Designing a minibinder against a bacterial uracil-DNA glycosylase family protein

This site on a bacterial uracil-DNA glycosylase family protein poses a mixed chemical problem. It consists mostly of loops, where positive charges and backbone groups lie among nonpolar side chains. A binder must cover the nonpolar surface while giving polar groups new partners in place of water.

Target sequence: MEIETHPSPPLLPPQATVMMSGSFPPPAEKRSMAFHYPNYQNDMWRVYGSLFFDDPAYFEVPGEKRFDAGRIRAFLVARGIAICPSVRRAIREKGNAADAHLRIVETLNLPAVLAELPQLRHIFTTGGKATDVLLGFVPGGKAALKTGQSLTFQLDGRTLELTRLPSTSRAYPLKLAEKIAAYRRYFQHCGLL

Starting binder, 63 residues: NELDQFDPEELEVVAEFARRAIRKIRRAGSRERRRAQLAAIFNEYGLGETLYEFLRRALRARQ

The two are predicted to dock like this:
Amino acid sequence: MEIETHPSPPLLPPQATVMMSGSFPPPAEKRSMAFHYPNYQNDMWRVYGSLFFDDPAYFEVPGEKRFDAGRIRAFLVARGIAICPSVRRAIREKGNAADAHLRIVETLNLPAVLAELPQLRHIFTTGGKATDVLLGFVPGGKAALKTGQSLTFQLDGRTLELTRLPSTSRAYPLKLAEKIAAYRRYFQHCGLL
Amino acid sequence: NELDQFDPEELEVVAEFARRAIRKIRRAGSRERRRAQLAAIFNEYGLGETLYEFLRRALRARQ
Repeated sequence: MEIETHPSPPLLPPQATVMMSGSFPPPAEKRSMAFHYPNYQNDMWRVYGSLFFDDPAYFEVPGEKRFDAGRIRAFLVARGIAICPSVRRAIREKGNAADAHLRIVETLNLPAVLAELPQLRHIFTTGGKATDVLLGFVPGGKAALKTGQSLTFQLDGRTLELTRLPSTSRAYPLKLAEKIAAYRRYFQHCGLL
Repeated sequence: NELDQFDPEELEVVAEFARRAIRKIRRAGSRERRRAQLAAIFNEYGLGETLYEFLRRALRARQ
């Protein structure tokens, strides 16, 4: 049994109003950057480049197949956007091709994160696995949240909004323009656009 | 593979897309036109290697 720890520490700018929470990174051979969403084929940083700079290549390193971790980090800090993956430690279980999955060993500690982010109001997840983890912190036990849906809940005297957004993985069959449109509506709702 | 992080909702979206894509590709007729149709779909959606390989293998299985 080999337990993997998420290689990227959370990024928690103290003024953050929005937090992104994905599930777990791809295997090391798919990572071309030492930061969150490190797979060059993942559209996350193309979505951000399009939304905030009208340039889907804004965060790419010119002439190379990788994103610029320092540029991304500086932007997130300046804009008050936090990242805390929902899964901290997990086991990648091998099975039949249809049964391969991630066994979660340790999740984020949302109360501890809230204590570090006094201005946080909005959390979004980037897919179903991350959503299931975050729903575990919703009092009253919510069963599901579909892509595009939001809910509001109370935790430790704070009002928080949880929103499920579509996966930015290119294994998810949504065109880049449609990913951009969904994330644009979200960031407009949050007041960051 | 990247599908291991998808939940049942996301997997159904992938399955419906794959089913529609396979039907459209098979209607193209010749092997050359099927290859062109597959490439056109992947360029249109900007799809990654995982879904490309899945569809390619499903089309070769000849069910």

Every structure and binding effect here is computed, not measured. Each mutant is made from and compared with the reference, the best design so far. All mutations are in the binder.

1. Problem: Phenylalanine 6 to glutamate and aspartate 7 to tyrosine alter the opening loop, which meets target Ser167, Ala171, Tyr172, Gly128 and Arg164. Glutamate 44 to tryptophan and tyrosine 45 to aspartate alter helix 2, against target Lys175 and Pro173. Is this harmful or helpful to the complex? Solution: Very harmful, as predicted. No reliable pose emerges. Losing two aromatic contacts and two salt bridges is a plausible cause.

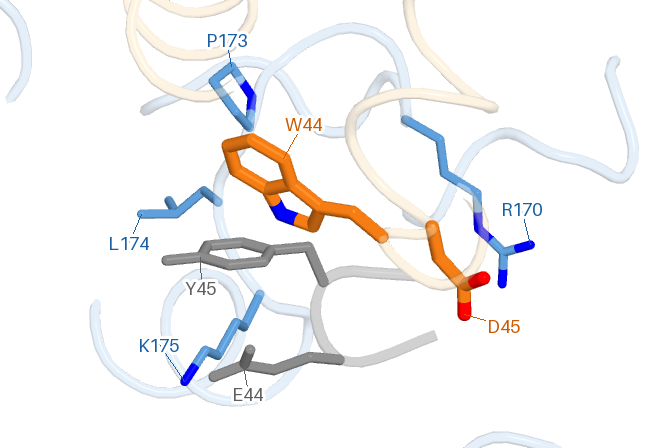
Glutamate 44 to tryptophan and tyrosine 45 to aspartate are overlaid on the reference pose, with old side chains gray, new ones orange, and target Pro173 and Lys175 blue. Only one of the repeated predictions is pictured each time, with dashes for its possible hydrogen bonds; the text counts only contacts that most of the models share.

2. Problem: Binder Glu2 hydrogen-bonds to target Asn39 and Ser169, Glu10 pairs with target Arg164, and Glu44 and Tyr45 meet target Lys175. Is the binder worse after glutamate 2 to alanine, glutamate 10 to aspartate, glutamate 44 to aspartate and tyrosine 45 to glycine? Solution: Yes, predicted binding is far worse, and the placement is uncertain. The shorter side chains may fail to reach their partners.

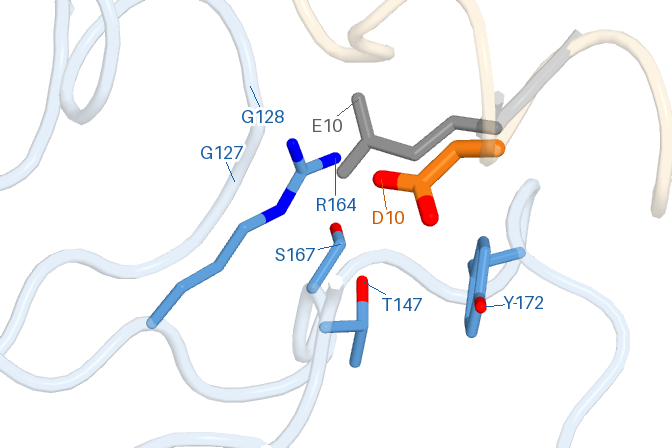
Glutamate 10 to aspartate is overlaid near target Gly128, Arg164 and Tyr172.

3. Problem: This mutant combines glutamate 10 to phenylalanine, glutamate 44 to aspartate, leucine 47 to tryptophan and glycine 48 to tryptophan. Both glutamates form salt bridges, while in a binder loop Leu47 grazes target Arg170 and Gly48 hydrogen-bonds to its backbone. Would the swap improve our hit? Solution: No, it is a large predicted setback, without a dependable pose. Lost charge pairing and crowding by three bulky side chains could both contribute.

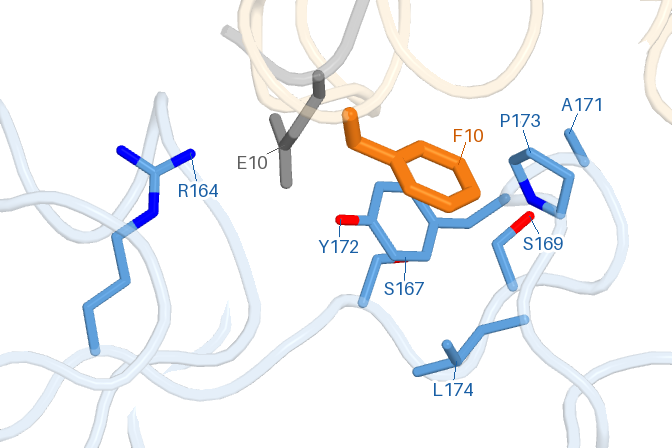
Glutamate 10 to phenylalanine is overlaid near target Arg164 and Tyr172.

4. Problem: Binder Glu49, at the start of helix 3, only brushes target Gln41. Could you say whether glutamate 49 to proline favors binding? Solution: Yes, it is predicted to, and this mutant becomes the reference. Pro49 makes no lasting target contact, but binder Val14 now meets target Pro173. Proline may help by stiffening the entry into the helix.

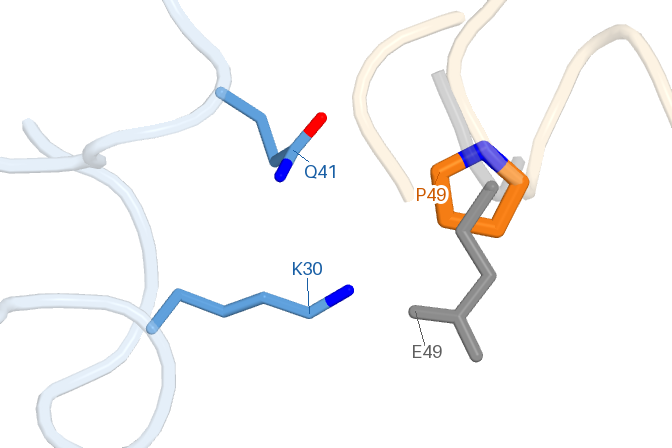
Glutamate 49 to proline appears with target Lys30 and Gln41.

5. Problem: Binder Leu51, in helix 3, rests on target Ala171 and Pro173. Is leucine 51 to alanine harmful or helpful? Solution: Very harmful in the prediction, which cannot place the binder with confidence. A methyl group probably covers too little of this nonpolar patch in the present reference.

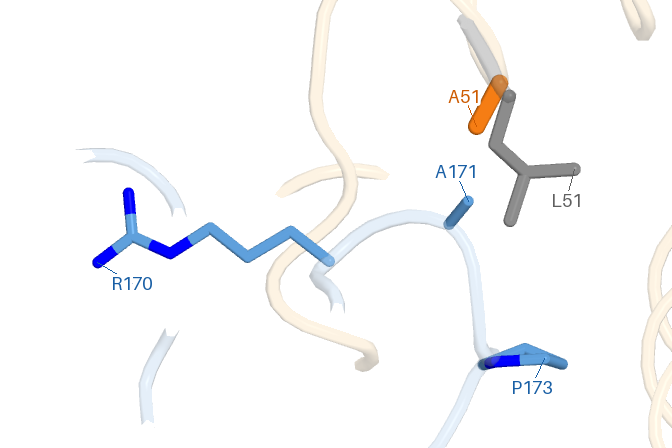
Leucine 51 to alanine is overlaid near target Ala171 and Pro173.

6. Problem: Binder Gln5 hydrogen-bonds to target Ser23 and the backbone of target Phe24, while binder Gly29 lies in a loop without steady contact. Is binding worse after glutamine 5 to leucine and glycine 29 to alanine? Solution: Yes, it is predicted to be worse. Leu5 only skims target Phe24, Leu102 and Lys129. Such loose contact may not repay the lost hydrogen bonds, though Ala29 could also strain its loop.

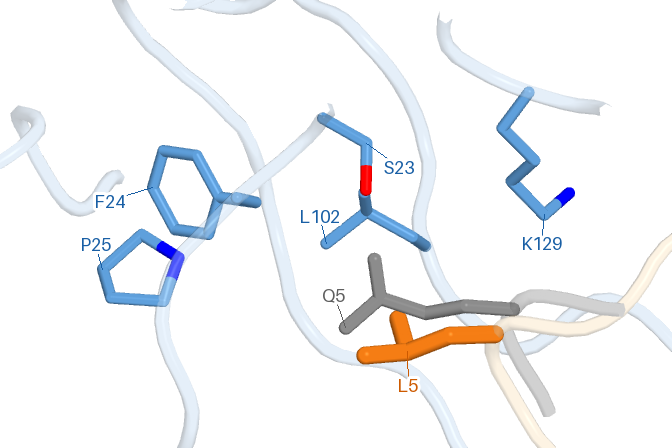
Glutamine 5 to leucine appears with target Ser23, Phe24, Leu102 and Lys129.

7. Problem: Binder Asp4 grazes target Ala100 and Lys129, Gln5 makes its hydrogen bonds, Asp7 pairs with target Arg164, and Phe17 in helix 1 covers target Pro173. Would aspartate 4 to leucine, glutamine 5 to isoleucine, aspartate 7 to tryptophan and phenylalanine 17 to isoleucine improve our hit? Solution: No, they bring a large computed setback, with no trustworthy pose. Stripping polar partners from the opening loop may be responsible.

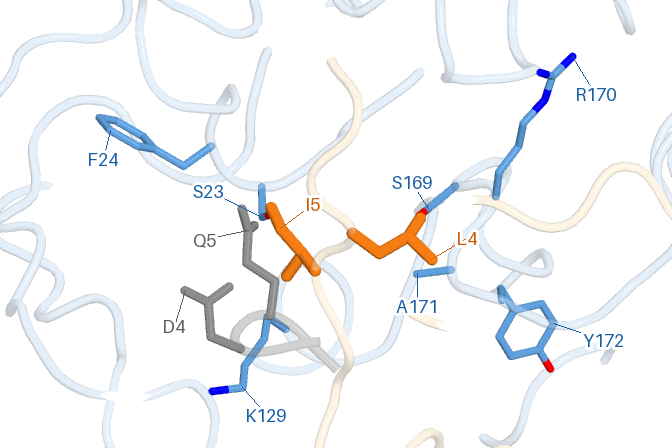
Glutamine 5 to isoleucine and aspartate 4 to leucine are overlaid near target Ser23, Phe24 and Lys129.

8. Problem: Binder Leu3, in the opening loop, just reaches target Ala171, and Leu51 covers target Ala171 and Pro173. Is leucine 3 to phenylalanine with leucine 51 to alanine favorable? Solution: The prediction is neutral, so the reference stays. Ala51 makes only faint contact, but binder Phe3 and Thr50 settle against target Ala171, and Phe6 against target Ser169. Since Ala51 alone fares so badly, Phe3 appears to compensate.

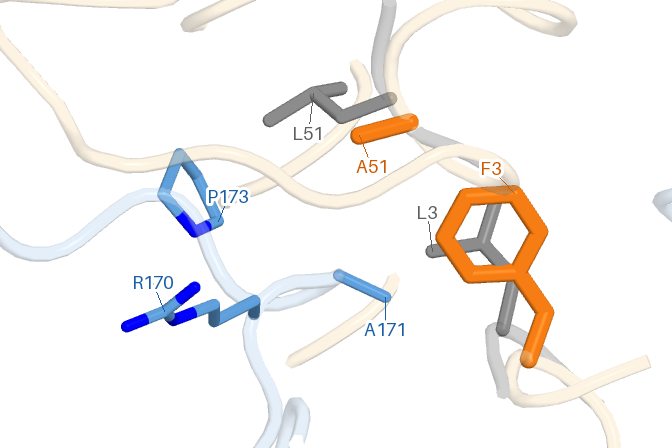
Leucine 51 to alanine and leucine 3 to phenylalanine appear with target Arg170, Ala171 and Pro173.

9. Problem: Binder Phe6, Glu10 and Val13 surround target Tyr172, and Gln5 bonds to target Ser23 and Phe24. Are glutamine 5 to glutamate, phenylalanine 6 to glutamine, glutamate 10 to threonine and valine 13 to lysine together harmful or helpful? Solution: Very harmful, as modelled. The pose shifts, Glu5 lacks the hydrogen bonds, and Gln6 moves to target Ala100. Thr10 and Lys13 still touch target Tyr172, but position 10 loses its salt bridge. New contacts elsewhere apparently cannot offset these losses.

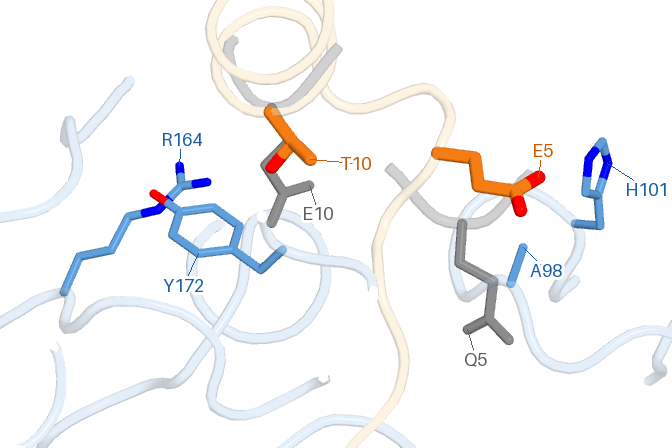
Glutamine 5 to glutamate and glutamate 10 to threonine appear with target His101, Arg164 and Tyr172, the old binder overlaid on the new pose.

10. Problem: Binder Asp4 makes only light contact, whereas Glu9 in helix 1 hydrogen-bonds to target Thr147 and pairs with target Arg164. Is the binder worse after aspartate 4 to serine and glutamate 9 to arginine? Solution: Yes, it is expected to bind far worse. Ser4 engages target Ala100, His101 and Lys129, but Arg9 finds no steady partner and binder Val14 leaves target Pro173. Charge reversal beside target Arg164 is the likelier cause.

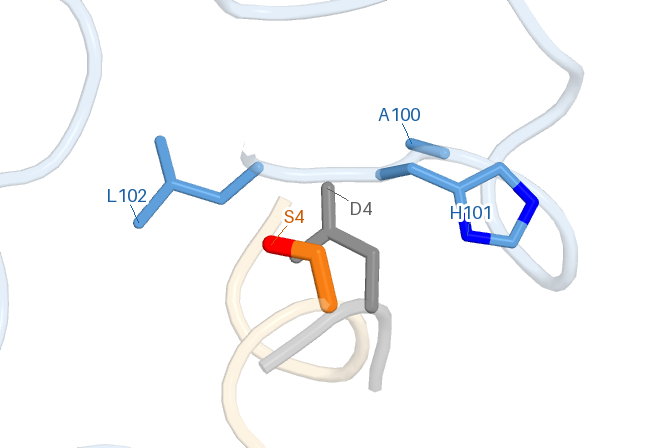
Aspartate 4 to serine appears with target Ala100, His101 and Leu102.

11. Problem: Aspartate 4 to asparagine and glutamine 5 to methionine alter the loop beside target Ala100 and Ser23. Valine 13 to isoleucine and glycine 48 to asparagine alter partners of target Tyr172 and Arg170, respectively. Would this mutant improve our hit? Solution: No, it is a large predicted setback. Asn4 bonds to the backbone of target Ala100, Met5 trades hydrogen bonds for packing against target Leu102 and Lys129, and Ile13 and Asn48 retain the old contacts. The contacts do not explain so large a drop.

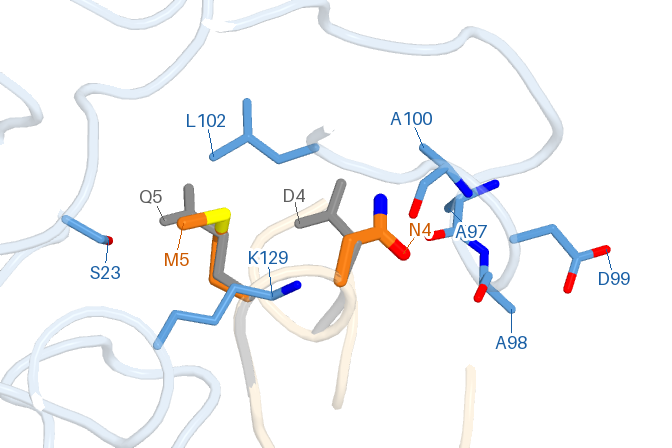
Glutamine 5 to methionine and aspartate 4 to asparagine appear with target Ser23, Ala100, Leu102 and Lys129.

12. Problem: Binder Asn43, in helix 2, has no steady target partner. Could you say whether asparagine 43 to arginine is favorable? Solution: It is predicted to be neutral, and is not kept. Arg43 has no partner either, which probably explains why.

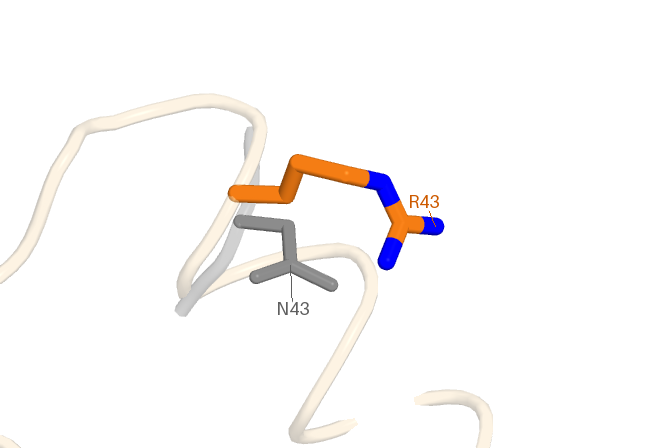
Asparagine 43 to arginine appears with no target residue near enough to draw.

13. Problem: Binder Leu3 grazes target Ala171, and Phe42 in helix 2 makes no lasting contact. Is leucine 3 to phenylalanine with phenylalanine 42 to valine harmful or helpful? Solution: Helpful, as computed, and both enter the reference. Phe3 lies against target Ala97 and Ala171, and binder Thr50 reaches target Ala171, although binder Val14 leaves target Pro173. The larger ring plausibly helps, but Val42 could contribute indirectly.

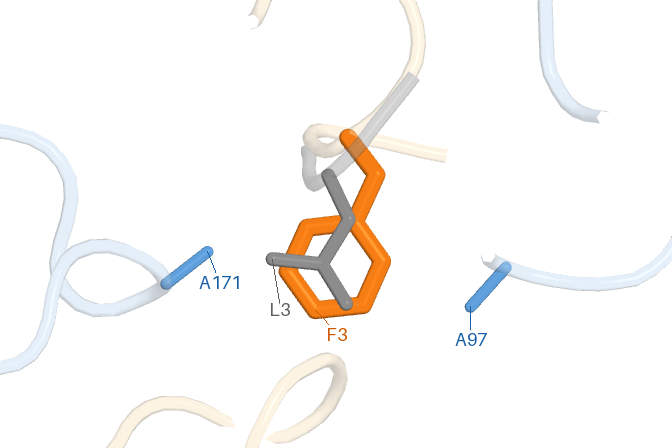
Leucine 3 to phenylalanine appears with target Ala97 and Ala171.

14. Problem: Binder Arg35, in helix 2, has no steady target contact, while Leu51 still covers target Ala171 and Pro173. Is binding worse after arginine 35 to aspartate and leucine 51 to alanine? Solution: No, predicted binding is about the same, and the reference stays. Ala51 skims target Arg170 and Ala171, and binder Leu47 now meets target Pro173. Phe3 may again cushion the loss of leucine.

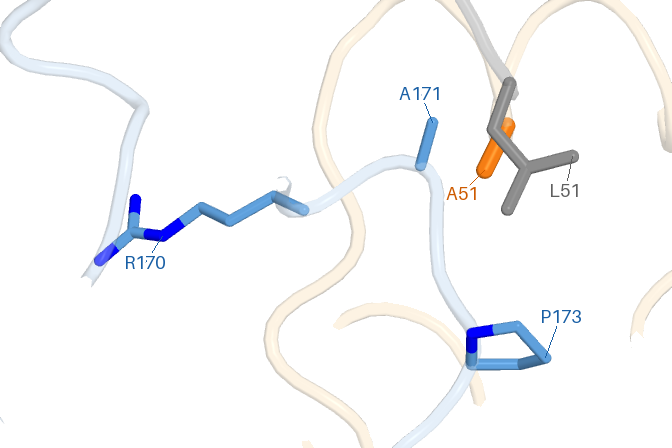
Leucine 51 to alanine appears with target Arg170, Ala171 and Pro173.

15. Problem: Glutamine 5 to leucine replaces a partner of target Ser23, Phe24 and Leu102. Isoleucine 22 to valine, arginine 31 to proline and phenylalanine 54 to tyrosine change one noncontacting position in each helix. Would the swap improve our hit? Solution: Yes, it is a predicted improvement, and all four are kept. Leu5 now nestles against target Leu102 and Lys129, and binder Val14 regains target Pro173. The changed background may seat leucine better than in mutant 6, but no single mutation can take credit.

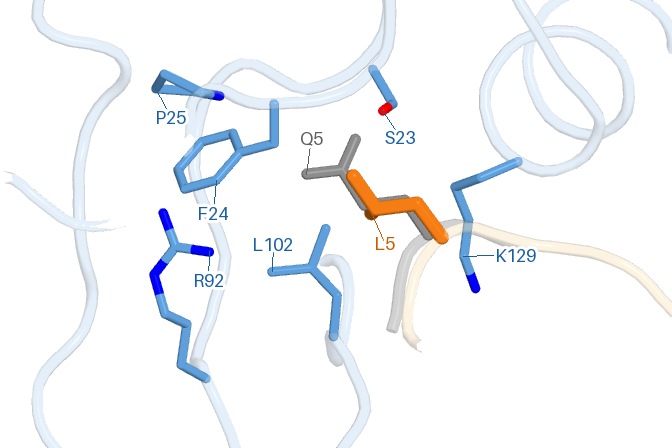
Glutamine 5 to leucine appears with target Ser23, Phe24, Leu102 and Lys129.

16. Problem: Binder Leu51 lies against target Ala171 and Pro173. Is leucine 51 to glutamine favorable for binding? Solution: No, it is predicted to be strongly unfavorable, leaving no reliable pose. With Phe3 present, this patch seems to tolerate a small nonpolar side chain but not a polar amide, which is costly to bury.

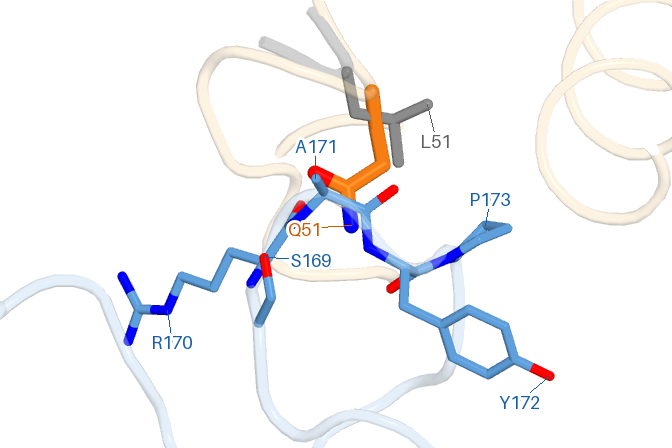
Leucine 51 to glutamine is overlaid near target Ala171 and Pro173.

The best design is mutant 15, with a confidently modelled interface and far better predicted binding than the start. It carries Phe3, Leu5, Val22, Pro31, Val42, Pro49 and Tyr54.

Final sequence: NEFDLFDPEELEVVAEFARRAVRKIRRAGSPERRRAQLAAIVNEYGLGPTLYEYLRRALRARQ

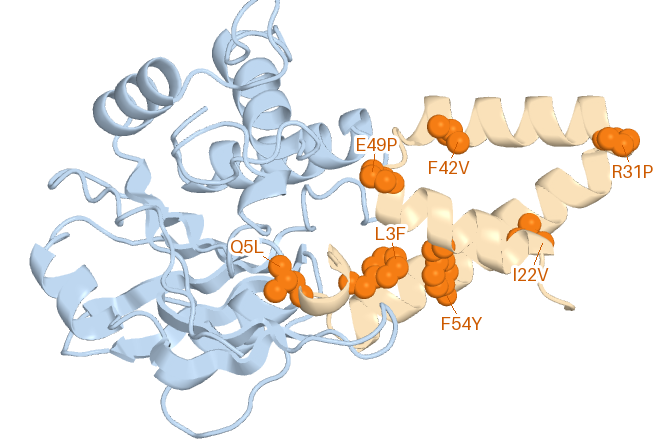
The final complex shows the target in pale blue and the binder in pale orange, with mutated side chains as orange spheres.

The predictions favor acidic side chains facing the target's positive charges. Binder Asp7, Glu9 and Glu10 converge on target Arg164, with the glutamates also hydrogen-bonding to target Thr147 and Gly128, and binder Glu44 pairs with target Lys175. They also favor aromatic or aliphatic cover for target Ala171, Tyr172 and Pro173, supplied by binder Phe3, Phe6, Val13, Val14, Phe17, Tyr45 and Leu51. Binder Glu2 and the Gly48 backbone add hydrogen bonds to target Ser169 and Arg170. Proline suits binder position 49, while leucine's value at position 5 seems to depend on its surroundings.

The predictions argue against glutamine at binder position 51, or alanine there without Phe3. They also disfavor shortening, removing or reversing the salt-bridging acids, or replacing Gly48 or the contacting rings, although that evidence comes only from combined mutations.